The target is a YokE-like PH domain-containing protein from Microbacterium.

Target sequence: MRRENARERLAAALLPEEVPLLTVEAESSPPARGGLLAVTPTRVVFASTTDTWTVELRRVTNVFLEQEYSRGLIRIESAQPRFFGAEASDAQRVVAAIRAGRP

Starting minibinder: MDPKNLDFEKLAGIKDPQALAKVLREQARELFPQIKKKTKKKWRPFLEIKALAFLIGRGGPKAKEYLKQIEANWKELVQ

All structures and changes in binding described here are computed predictions, not measurements.

## L47K/E48K

We begin with L47K/E48K. Predicted outcome: a large loss of affinity. In helix 3 of the starting template, L47 lies against target E27, S29, L73 and G85, while E48 hydrogen-bonds to target S29 and the A32 backbone. The mutant cannot be placed reliably, perhaps because one lysine buries a charge and the other removes a hydrogen-bond acceptor.

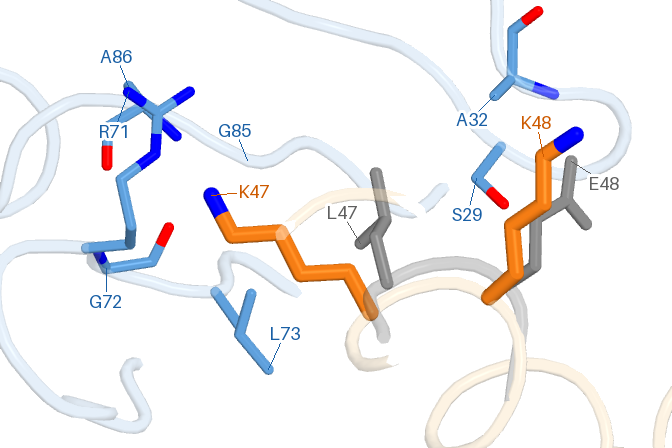
L47K/E48K overlaid on the template's pose, with old side chains gray, new ones orange, and target residues including S29, A32 and L73 blue. Only one of the repeated predictions is pictured each time, with dashes for its possible hydrogen bonds; some don't hold up in repeat predictions, and the text doesn't count them.

## K50N/F54E

For K50N/F54E, predicted binding is lower. Further along helix 3, K50 forms a salt bridge with target E66, and F54 rests on target R75, P81 and F83. No dependable pose emerges, and losing either the charge pair or the aromatic packing could be responsible.

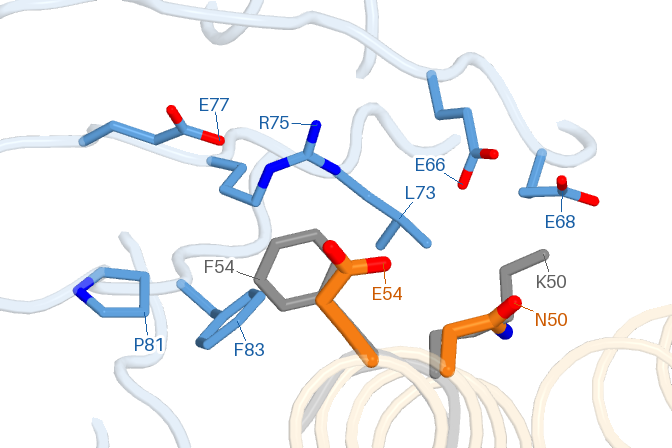
K50N/F54E overlaid on the template's pose, near target E66, R75 and F83.

## F32Y/P33G

F32Y/P33G is predicted to make the binder more potent than the template. Both original residues, in helix 2, only graze target Y69, and neither replacement holds a consistent contact, so the contacts do not explain the gain. This mutant becomes the template.

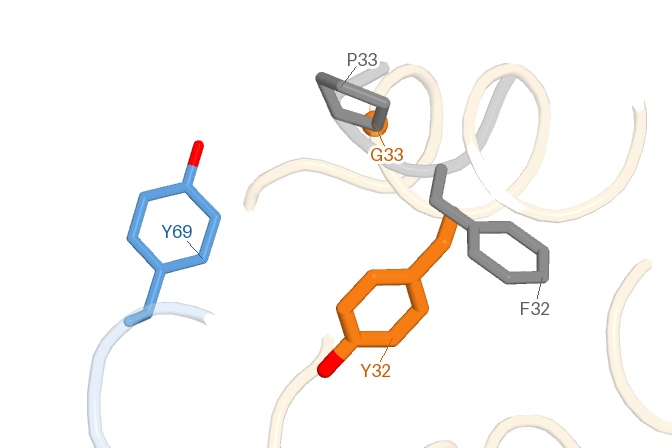
F32Y/P33G beside target Y69.

## E48L/A51F

Next is E48L/A51F, with a predicted loss of affinity. Leucine gives up the hydrogen bonds to target S29 and A32. The phenylalanine keeps alanine's contact with target F83 and also reaches S29 and P30, but binder L52 and L55 come away from that proline. Lost polar contacts and crowding may both contribute.

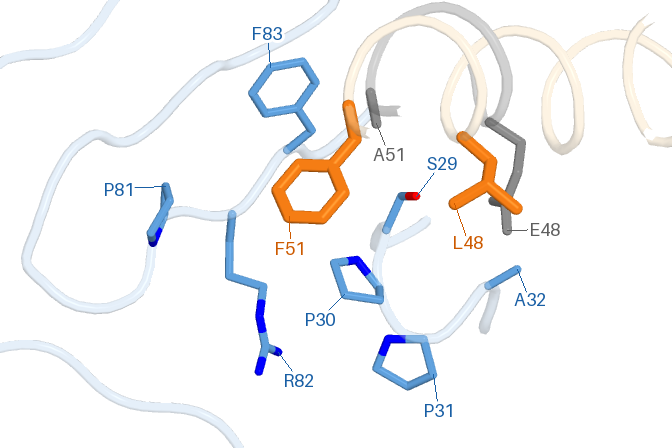
E48L/A51F with target S29, P30, A32 and F83.

## W43Y/L52F

For W43Y/L52F, modelled binding is much lower. The template's W43 leans on target E68 and R71, and its L52 on target P30. The mutant's placement is uncertain, but tyrosine may cover too little surface, or phenylalanine may fit poorly against the proline.

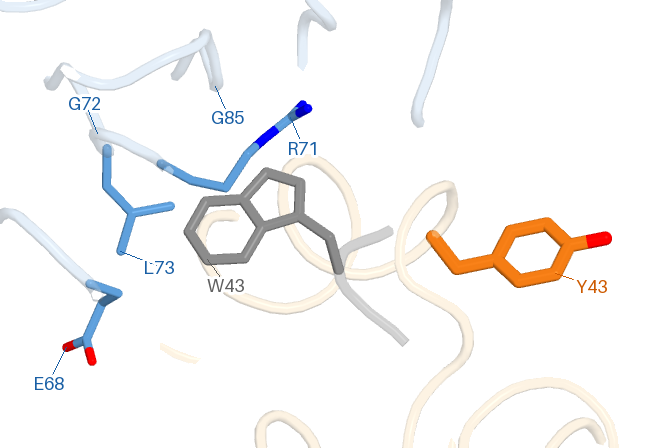
W43Y overlaid on the template's pose, near target E68, R71 and L73.

## R29K/L47F

R29K/L47F is expected to leave the binder less potent. In helix 2, lysine fails to keep arginine's salt bridge with target E66. Binder F47 retains target L73 and G85 but trades S29 for R71 and G72. The binder shifts and its R44 leaves target E27, possibly to make room for the ring.

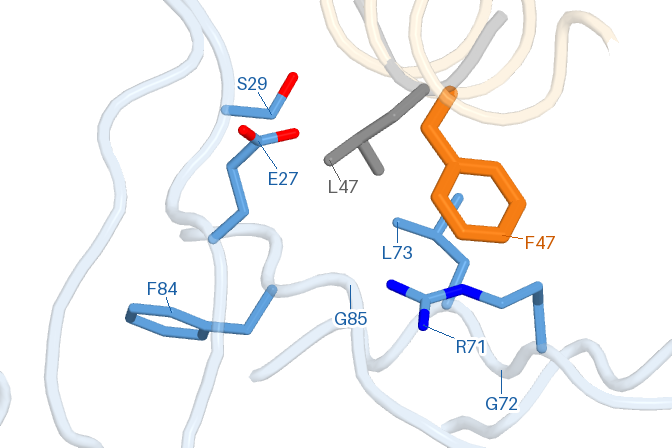
L47F among target S29, R71, G72, L73 and G85.

## F54E/R58F

With F54E/R58F, the predicted outcome is a large loss of affinity. Binder F54 and R58 both touch target P81 in the template, whereas the mutant finds no convincing pose. Glutamate might seem a partner for target R75, but I suspect the neighbouring proline and phenylalanine call for a nonpolar ring. R58F may add its own cost.

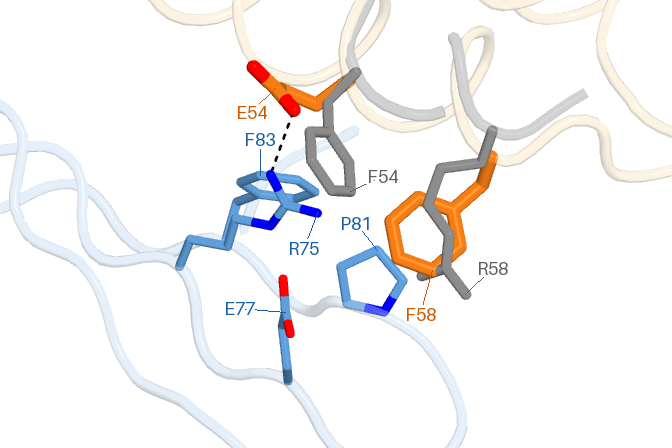
F54E/R58F with target R75, E77, P81 and F83.

## L47T/L52W

For L47T/L52W, computed binding is far lower. Threonine still meets target L73 and G85 but loses S29, and tryptophan touches only target P30, as leucine did. Binder W43 also loses target R71, and binder R58 comes close to the like-charged target R75. Thinner packing and repulsion plausibly outweigh the contacts gained with target E66 and P30.

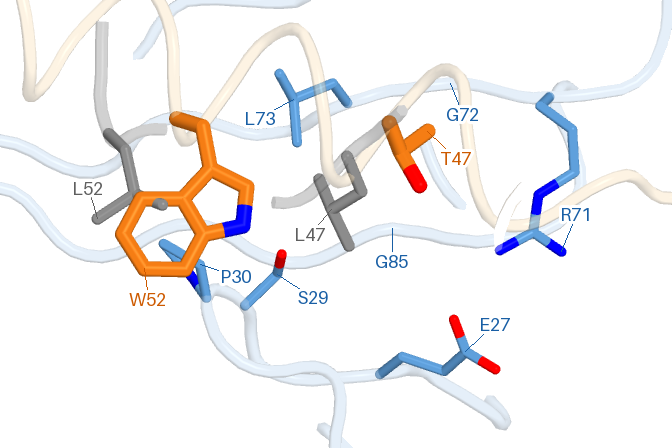
L47T/L52W with target S29, P30, L73 and G85.

## E48N/A51M

E48N/A51M is predicted to render the binder much less potent. The template's E48 engages target S29 through A32, and its A51 sits against target F83. Without a trustworthy pose, I can only suggest that methionine is too bulky here, or that a neutral amide holds the loop less well than a carboxylate.

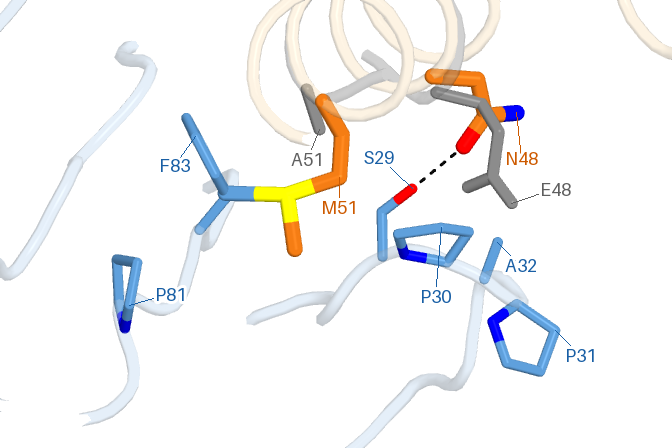
E48N/A51M with target S29, P30, A32 and F83.

## K50H/F54Y

Now take K50H/F54Y. Predicted outcome: a loss of affinity. Histidine replaces the salt bridge to target E66 with a hydrogen bond, while tyrosine preserves the ring packing and adds a hydrogen bond to target E77. Binder F46 loses target E68, however, and binder E48 and L52 lose target P30. The new bonds apparently do not compensate.

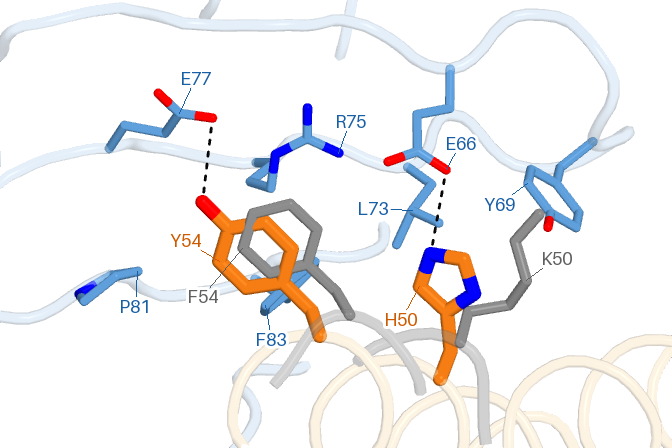
K50H/F54Y with target E66, R75, E77 and F83.

## W43E/F54I

For W43E/F54I, predicted binding is sharply lower. Two binder rings disappear together, one from target E68 and R71, the other from target R75, P81 and F83. No clear binding mode remains, which may reflect lost packing or the new acid's proximity to target E68.

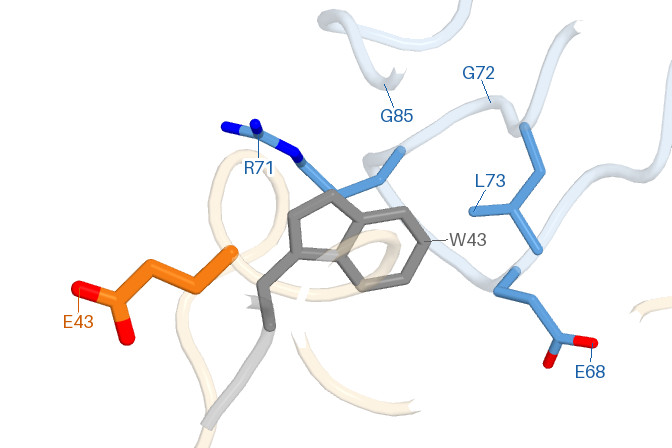
W43E overlaid on the template's pose, near target E68 and R71.

## K50N/L55V

K50N/L55V is expected to make the binder far less potent. Asparagine cannot reproduce lysine's salt bridge with target E66, and valine has less reach than the leucine touching target P30 and F83. Valine also suits helices less well. Any of these could matter, as the mutant's pose is unresolved.

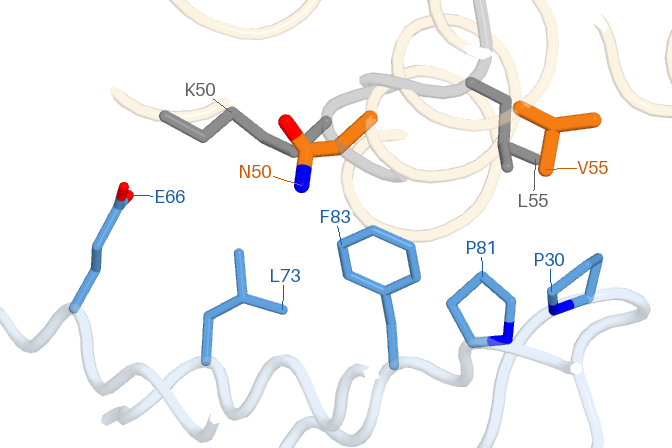
K50N/L55V with target P30, E66, L73 and F83.

## E48D/A51S

With E48D/A51S, the predicted outcome is a large gain of affinity. The shorter aspartate keeps the hydrogen bonds to target S29 and the A32 backbone, nestling against P30, P31 and A32. Serine stays on target F83 and adds its own hydrogen bond to target S29. This compact polar arrangement probably explains the gain, though neither mutation is tested alone. Both join F32Y/P33G in the template.

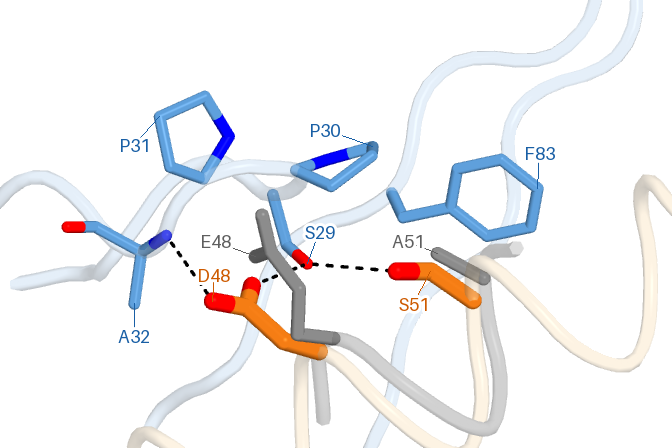
E48D/A51S with target S29, P30, P31, A32 and F83.

## Y32W/D48W

For Y32W/D48W, modelled binding is much lower. In this template Y32 does rest on target Y69, while D48 bonds to target S29 and A32. The mutant has no reliable pose. Tryptophan cannot accept those hydrogen bonds, a likely cause, although Y32W may contribute.

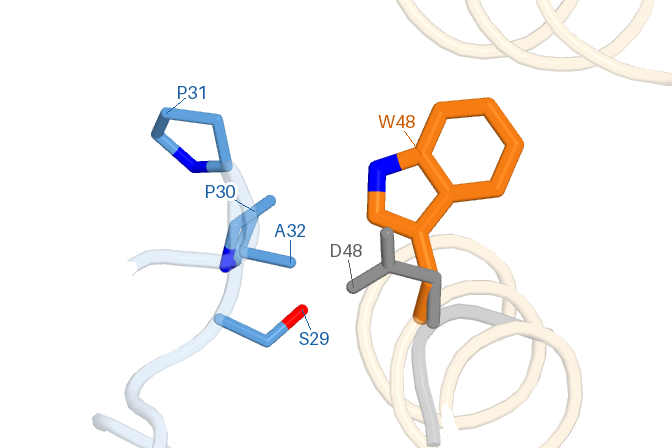
D48W beside target S29, P30, P31 and A32.

## L47H/S51W

L47H/S51W is predicted to leave the binder far less potent. A polar ring replaces the leucine lying on target L73 and G85, and a bulky indole replaces the serine bonded to target S29. The complex becomes ill-defined, consistent with disruption of a closely packed centre.

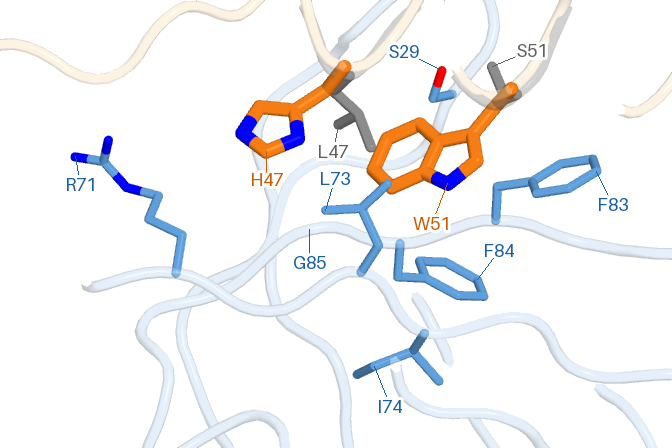
L47H/S51W overlaid on the template's pose, near target S29, L73 and F83.

## F46E/D48P

Consider F46E/D48P. Predicted outcome: a large loss of affinity. An acid replaces the ring resting on target E68, inviting repulsion, while proline removes the side chain bonded to target S29 and A32 and may distort helix 3. With the pose uncertain, these remain inferences.

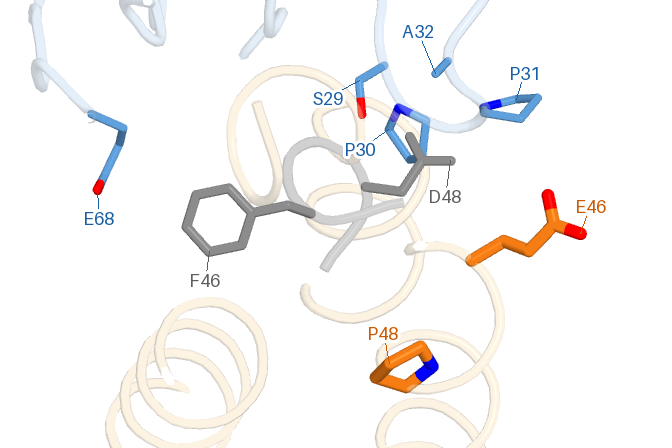
F46E/D48P overlaid on the template's pose, near target S29, A32 and E68.

## What this target wants

The best design carries F32Y/P33G/E48D/A51S. It is predicted to bind far better than the start, through a confidently modelled interface.

Its sequence: MDPKNLDFEKLAGIKDPQALAKVLREQARELYGQIKKKTKKKWRPFLDIKSLAFLIGRGGPKAKEYLKQIEANWKELVQ

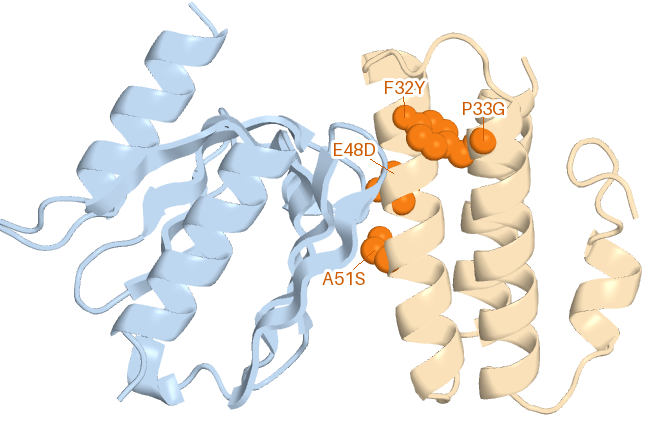
The whole complex, with the target pale blue, the binder pale orange and side chains differing from the start as orange spheres.

The predictions favor an interface carried by binder helix 3. At its centre, a short acid at 48 and a small hydroxyl at 51 share target S29, with the acid also holding the target's A32 backbone. Around them, the preferred binder residues are largely nonpolar: W43 and L47 over target L73 and G85, F54 on target R75, P81 and F83, and L52 and L55 against target P30. Basic residues complement the target's acids, with binder K50 meeting target E66 and E68, binder R29 meeting target E68, and binder K40 and R44 meeting target E27.

The predictions disfavor bulk at binder position 51, loss of the carboxylate at 48 or the positive charge at 50, and the replacements tried for W43, L47 and F54, even conservative ones. Because the mutations all come in pairs, each preference at a single position is an inference.